# Mutating a minibinder against a Rhodospirillaceae globin-domain protein

The target is a globin family profile domain-containing protein from a Rhodospirillaceae bacterium.

Target sequence: METPDIEFQDEANTLNFQSASDKFYNVLQNDLPEFTQLFTNPEKQHMMFYAALRSIDGLKDNKTKLAVYLRSIGVKHKMLGLTHYHMEIGRNAFEQAIFAGGKDLTHDQRQFYIDSFSQIEKNMGF

Starting binder sequence: MEEIIKEIEVAIPMLKEFIGEASSLFKKIITNGDSNEEDRIKLFSLIQMISDIIFLLKYFIKKLIKEIKKSR

Predicted structure:
């Protein structure tokens, strides 16, 4: 019996990073518009979020490196003064983003990205 | 203190690896004379990751110095 025939294999399905990034930014602009107005270049913000998602995905097979990367993101956001309230709004936007970009993924595959966000919050002390 | 040192010990080799990857990719882009979109996006992602890890190292170094001053 072979399990490789099963369609839940990760190599066949990947997150649509562009769709996720578009959704994240759109939800965040609606839910926290004053914060997104602080950024001088919206296109750069889209690219930075896109790059972060690709980096998390690229590190998914190396838990040690992933943990260090997620620590770096958490420390950056904490040093910027982001509060628990800001991160709760961001979590909601992020979850919608992963759903939008991950329609072809399994629940467990989407949960990996959501767990990565949870680790960032944990690294900030939330 | 040991936790900070362990984080630094992972972050430094990780940073070296990403710098190496970025250097190789940059060389590929300029050698080929034209780059494709995927290579440019990958390089951007590596540079952002490098920046993030450098930021983390600065944070931990400051924290380590503070710990040393407290033990005096």
């Amino acid at each position: 019996m072979e399990t490789p025939d099963i369609e839940f294999q990760d190599e066949a399905n990947t997150l649509n990073f562009q769709s996720a990034s578009d959704k994240f930014y759109n939800v965040l602009q609606n839910d926290l518009p004053e914060f997104t107005q602080l950024f001088t270049n919206p296109e750069k913000q889209h690219m930075m979020f896109y790059a972060a998602l690709r980096s998390i995905d690229g590190l998914k097979d190396n838990k040690t490196k992933l943990a260090v990367y997620l620590r770096s993101i958490g420390v950056k956001h904490k040093m910027l003064g982001l509060t628990h309230y800001h991160m709760e709004i961001g979590r909601n936007a992020f979850e919608q983003a992963i759903f939008a970009g991950g329609k072809d993924l399994t629940h467990d595959q989407r949960q990996f990205y959501i767990d990565s966000f949870s680790q960032i919050e944990k690294n900030m002390g939330f | 203190m040991e936790e900070i040192i362990k984080e630094i010990e992972v972050a430094i080799p990780m940073l070296k690896e990403f710098i190496g990857e970025a250097s190789s990719l940059f060389k590929k882009i300029i050698t080929n004379g034209d780059s494709n979109e995927e290579d440019r996006i990958k390089l951007f992602s590596l540079i952002q990751m490098i920046s993030d890890i450098i930021f983390l190292l600065k944070y931990f170094i400051k924290k380590l110095i503070k710990e040393i001053k407290k033990s005096r």

All structures here are predictions, and every binding outcome is computed from their interfaces rather than measured.

## 1. Positions 17 and 53

In this model, mutating binder glutamate 17 to glutamine and isoleucine 53 to glutamate appears to leave binding far worse than in the starting design, which remains the reference. No reliable complex emerges. Glu17, on the binder's first helix, forms a salt bridge with target Lys65 that neutral glutamine cannot keep. Ile53, on the second helix, only grazes target Val68, Tyr69 and Ser72, where a charge may be costly to bury. Either mutation could be responsible.

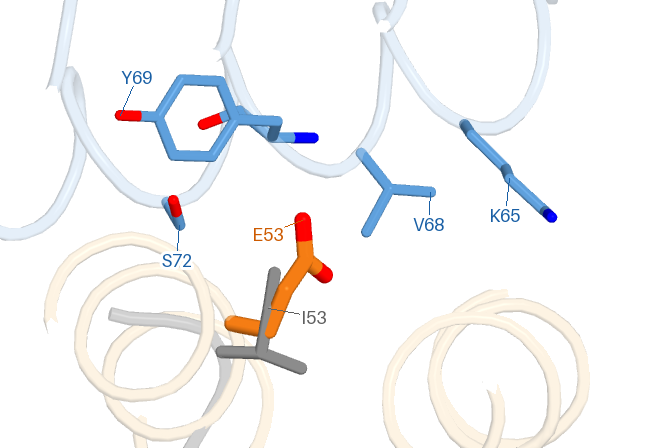
Isoleucine 53 to glutamate, overlaid on the earlier pose near target Lys65, Val68, Tyr69 and Ser72, with the old side chain gray, the new one orange and target residues blue. In every panel, a dashed line is a polar contact in that particular model; a bond that most other predictions lack is treated as absent in the text.

## 2. Position 17

Changing binder glutamate 17 to tyrosine is predicted to make a much weaker binder, and the reference stands. Again the model cannot place the binder with confidence. Both replacements at this position remove the negative charge facing target Lys65, which suggests that the salt bridge helps to anchor the first helix.

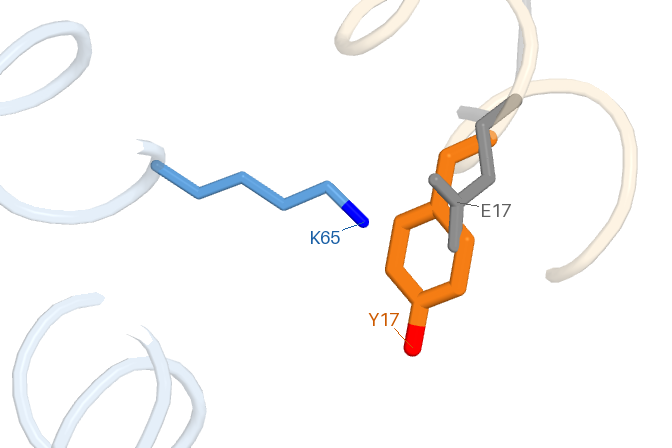
Glutamate 17 to tyrosine, shown with target Lys65.

## 3. Position 7

Once binder glutamate 7 is mutated to tryptophan, the predicted interaction is about as strong as in the reference, which is retained. The salt bridge to target Arg71 gives way to packing against Ala67, Val68 and Arg71, while binder Met14 loses contact with target Tyr69. The new packing plausibly offsets these losses, so this charge pair appears replaceable.

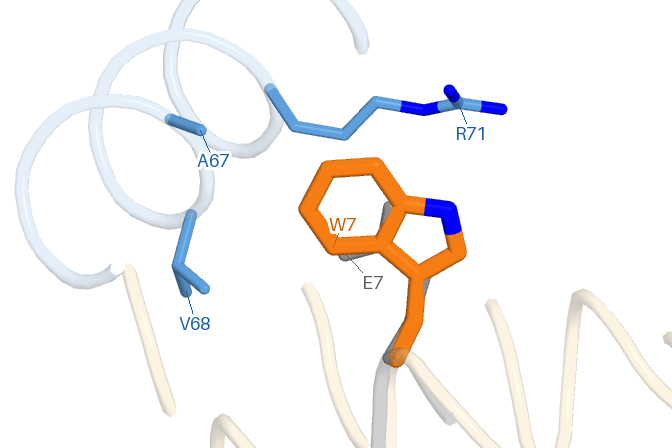
Glutamate 7 to tryptophan, shown with target Ala67, Val68 and Arg71.

## 4. Positions 49 and 56

Mutating binder methionine 49 to phenylalanine and leucine 56 to tryptophan appears in the model to leave binding far worse, and neither is kept. In the reference, Met49 lies against target Ser55 and Tyr69, and Leu56 against target Arg71, Ser72 and Val75. The variant has no dependable pose. Rigid rings may crowd these sites on the second helix, although the step does not separate their effects.

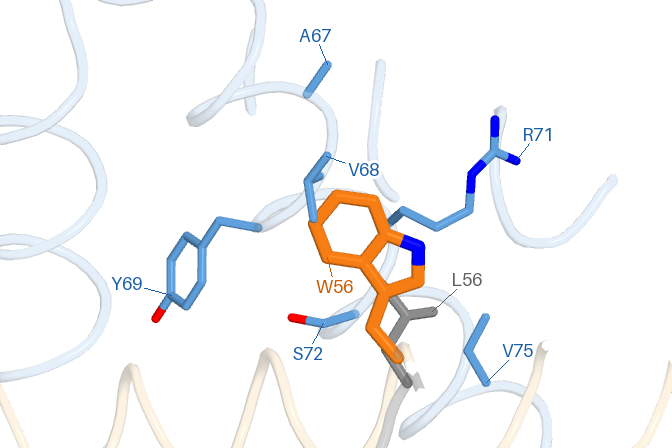
Leucine 56 to tryptophan, overlaid on the earlier pose beside target Ala67, Val68, Tyr69, Arg71, Ser72 and Val75.

## 5. Position 52

Changing binder aspartate 52 to alanine is expected to give a much weaker binder, so the reference is unchanged. Asp52 packs against target Tyr69 and forms a salt bridge with Lys76, whereas the alanine variant yields no credible complex. A methyl group has little reach and cannot hydrogen bond, so the site probably needs a side chain able to engage its polar neighbors.

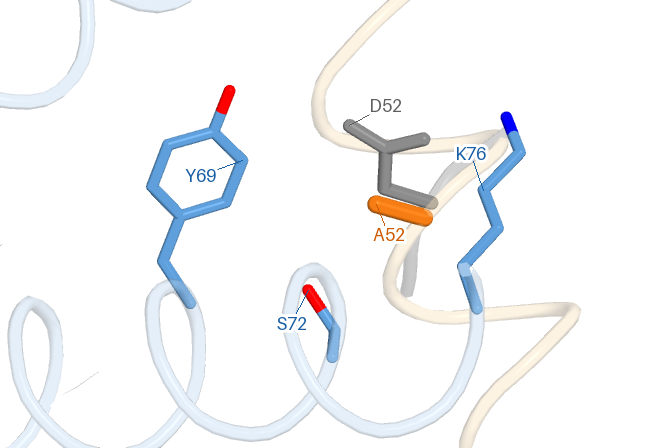
Aspartate 52 to alanine, shown with target Tyr69, Ser72 and Lys76.

## 6. Positions 7 and 55

Once binder glutamate 7 is mutated to leucine and phenylalanine 55 to glutamate, the modelled interaction is weakened, and the pair is dropped. Leu7 trades the salt bridge with target Arg71 for packing against it. Phe55 covers target Val75, Lys76 and Met79, but Glu55 makes no consistent contact, despite the nearby lysine. Since position 7 tolerates losing its charge in step 3, uncovering this largely nonpolar patch is the likelier cause.

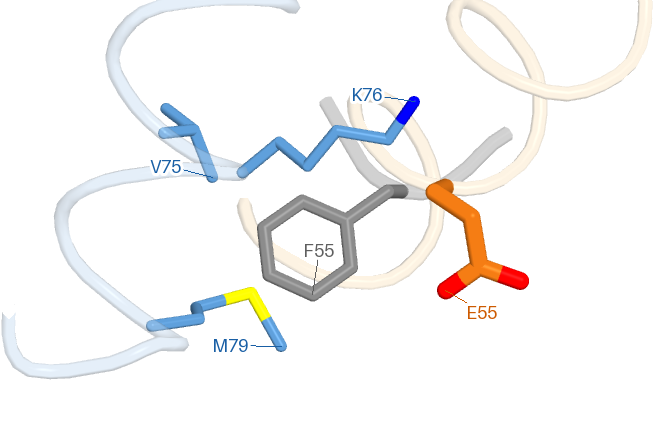
Phenylalanine 55 to glutamate, shown with target Val75, Lys76 and Met79.

## 7. Positions 49 and 59

In this model, mutating binder methionine 49 to asparagine and tyrosine 59 to aspartate appears to leave binding about the same, and the reference stays. Asn49 replaces packing on target Ser55 and Tyr69 with a hydrogen bond to that serine. Asp59 keeps contact with target Val75 but not Met79.

Elsewhere, binder Ser45 gains a hydrogen bond to target Ser55, and binder Val10 reaches target Lys65. Binder Glu38 and Ile41 both let go of target Arg54, and binder Met14 leaves target Tyr69. The gains and losses seem to cancel.

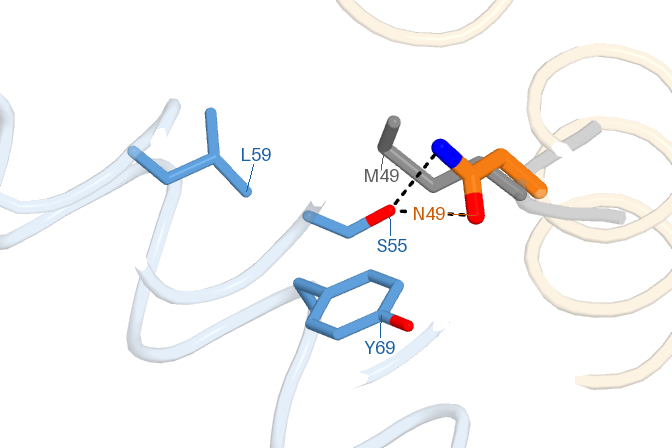
Methionine 49 to asparagine, shown with target Ser55, Leu59 and Tyr69.

## 8. Positions 41 and 55

Changing binder isoleucine 41 to leucine and phenylalanine 55 to methionine is predicted to give a stronger binder, which becomes the reference. Leu41, early in the second helix, keeps contact with target Tyr50 and gives up Arg54. Met55 retains target Val75, Lys76 and Met79 and adds Ser72.

Binder Phe18 now meets target Leu59, and binder Gln48 meets target Met48 and Ala51, while binder Asp52 stops packing on target Tyr69. A flexible nonpolar chain at position 55 may let the helix settle more closely, but neither mutation is tested alone.

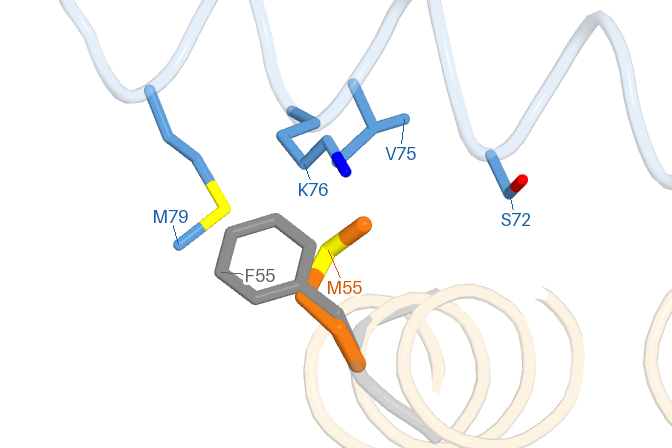
Phenylalanine 55 to methionine, shown with target Ser72, Val75, Lys76 and Met79.

## 9. Positions 45 and 52

Once binder serine 45 is mutated to threonine and aspartate 52 to proline, the predicted interaction is undermined, and the step 8 reference holds. Thr45 keeps the serine's contact with target Ala51 and adds Arg54. Pro52 rests on target Ser72 and Ile73, without the salt bridge to Lys76.

Binder Met49 gains target Leu59, but binder Phe18, Gln48 and Met55 lose target Leu59, Met48 and Ser72, respectively. Proline has no polar side-chain group and interrupts helical hydrogen bonding, making it the more probable cause.

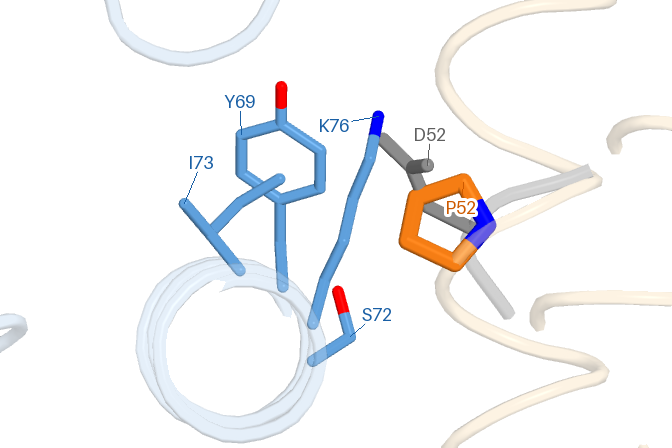
Aspartate 52 to proline, shown with target Tyr69, Ser72, Ile73 and Lys76.

## 10. Positions 49 and 55

Mutating binder methionine 49 to isoleucine and methionine 55 to arginine appears to leave modelled binding far worse, and both are discarded. No trustworthy pose is found. Arginine would bring a positive charge beside target Lys76 and onto the nonpolar Val75 and Met79. Branched isoleucine may also fit poorly against target Ser55 and Tyr69, so the cause remains uncertain.

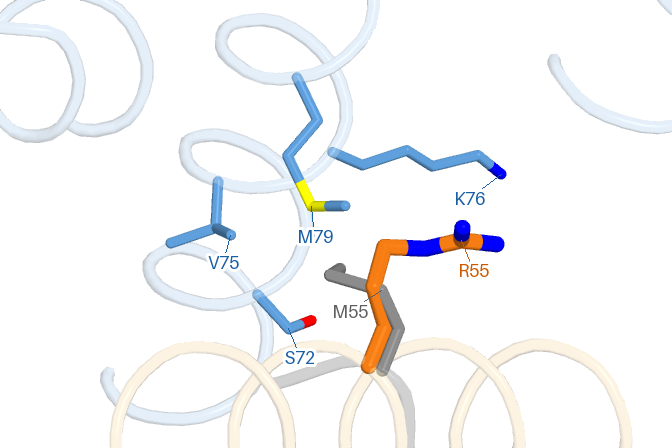
Methionine 55 to arginine, shown with target Ser72, Val75, Lys76 and Met79.

## 11. Position 45

Changing binder serine 45 to threonine on its own is expected to give a stronger binder, and this design becomes the reference. Thr45 packs against target Ala51, as serine does. Binder Met49 gains target Leu59, while it and binder Met14 both lose target Tyr69. The added methyl group may improve the local fit, although the contacts do not clearly explain the gain. The result also points to proline as the liability in step 9.

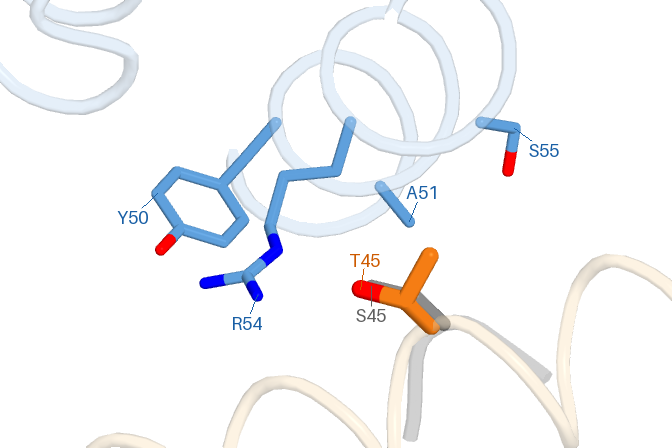
Serine 45 to threonine, shown with target Tyr50, Ala51, Arg54 and Ser55.

## 12. Positions 7 and 52

Once binder glutamate 7 is mutated to leucine and aspartate 52 to asparagine, the computed interaction is strengthened, and both are carried into a new reference. Leu7 packs against target Arg71 in place of the salt bridge. Asn52 exchanges the salt bridge with target Lys76 for a hydrogen bond to Tyr69.

Binder Met49 and Ile53 now pack on that tyrosine, and binder Phe44 reaches target Met48. Binder Met55 loses target Ser72, and binder Leu56 loses target Val75. Read with step 5, this suggests that position 52 needs a compact polar group more than a charge, though the gain belongs to the pair.

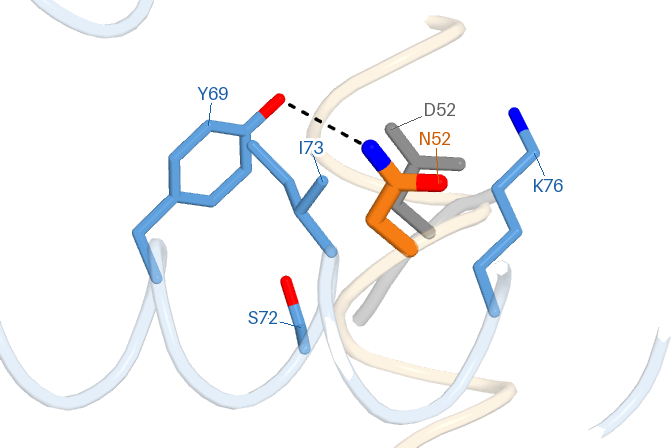
Aspartate 52 to asparagine, shown with target Tyr69, Ser72, Ile73 and Lys76.

## 13. Position 21

In this model, mutating binder glutamate 21 to arginine appears to leave binding no better or worse, and the reference is kept. Glu21, on the first helix, packs against Pro4 and Ile6 in a target loop and hydrogen bonds to the Ile6 backbone. Arginine preserves the packing without that bond, suggesting that side-chain length matters more here than charge.

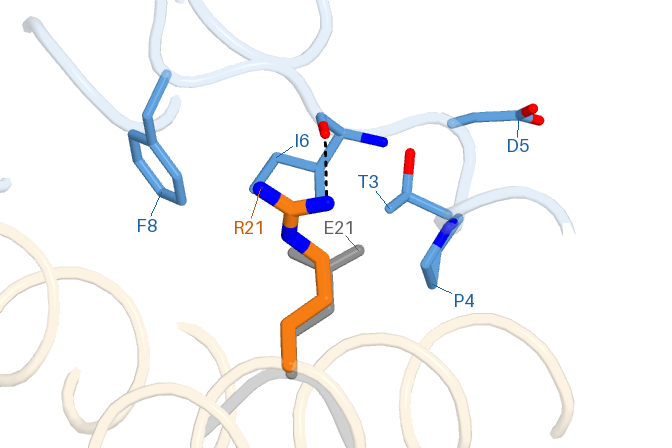
Glutamate 21 to arginine, shown with target Thr3, Pro4, Asp5, Ile6 and Phe8.

## 14. Position 60

Changing binder phenylalanine 60 to tryptophan is predicted to give a much weaker binder, and it is not adopted. Phe60 packs against target Arg71 and Val75, whereas Trp60 keeps only Arg71. Binder Met55 gains target Ser72 and binder Leu56 gains target Val68, but binder Phe44 loses target Met48. The larger ring may shift the second helix, though these modest contact changes do not fully explain so large a decline.

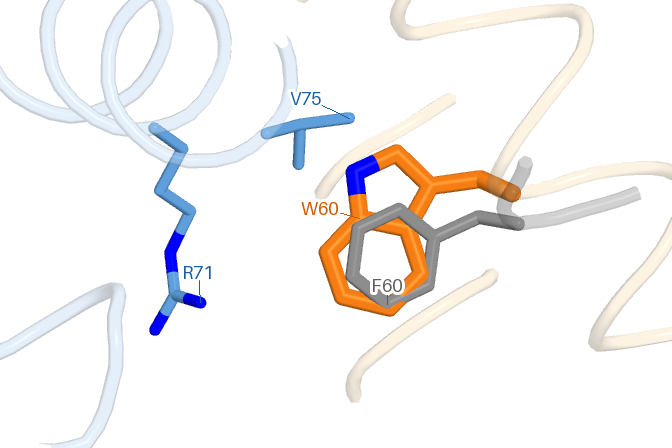
Phenylalanine 60 to tryptophan, shown with target Arg71 and Val75.

## 15. Positions 49 and 56

Once binder methionine 49 is mutated to serine and leucine 56 to tyrosine, the predicted interaction is severely undermined, and the reference remains. The binder has no well-defined placement. Serine is probably too short to span target Ser55, Leu59 and Tyr69 as Met49 does. Tyrosine may crowd target Arg71 and Ser72, where Leu56 sits. As in step 4, the effect of a ring at position 56 cannot be separated from the change at 49.

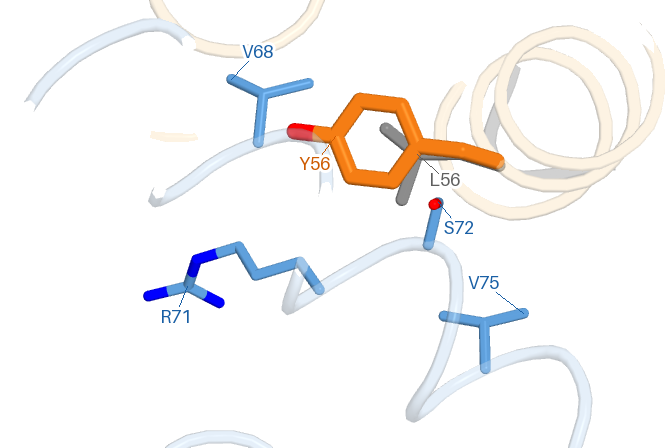
Leucine 56 to tyrosine, shown with target Val68, Arg71, Ser72 and Val75.

## 16. Positions 7 and 52

Mutating binder leucine 7 to lysine and asparagine 52 to tyrosine appears in the model to leave binding far worse, and neither is retained. No convincing complex forms. Lysine would set a like charge beside target Arg71, where leucine packs. Tyrosine is probably too bulky to reproduce the hydrogen bond from Asn52 to target Tyr69. Either change could account for the result.

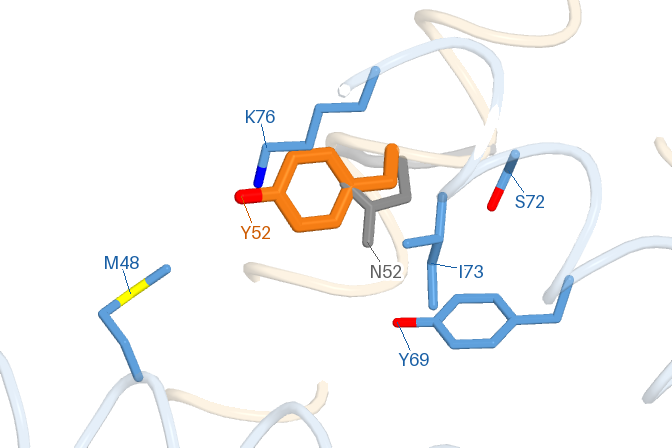
Asparagine 52 to tyrosine, overlaid on the earlier pose near target Met48, Tyr69, Ser72, Ile73 and Lys76.

## The final design and what the predictions favor

The best design is the step 12 reference, which carries Leu7, Leu41, Thr45, Asn52 and Met55. It has a confidently modelled interface and is predicted to bind far better than the starting design.

Final binder sequence: MEEIIKLIEVAIPMLKEFIGEASSLFKKIITNGDSNEEDRLKLFTLIQMISNIIMLLKYFIKKLIKEIKKSR

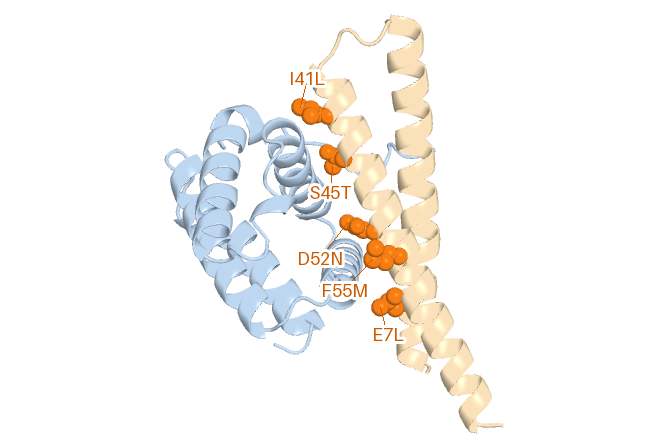
The final complex, with the target pale blue, the binder pale orange and side chains that differ from the start as orange spheres.

The predictions favor a largely nonpolar binding face with a few well-placed polar groups. On the binder's first helix, they favor glutamate at 17 opposite target Lys65, with Val10 and Met14 covering target Val68. Position 7 accepts leucine or tryptophan against target Arg71, and position 21 accepts a long side chain of either charge.

On the second helix, they favor threonine at 45 against target Ala51, a compact polar residue at 52 near target Tyr69, and phenylalanine at 60 against target Arg71 and Val75. Methionine at 55, beside target Lys76 and Met79, and leucine at 41, on target Tyr50, are supported as a pair. Methionine at 49 and leucine at 56 complete the central packing, although asparagine at 49 is tolerated in one combination.

The predictions argue against removing the charge at binder position 17, placing alanine or proline at 52, or using tryptophan at 60. With less certainty, because these changes occur only in pairs, they also disfavor charges at 53 or 55, lysine at 7, and large rings at 49, 52 or 56.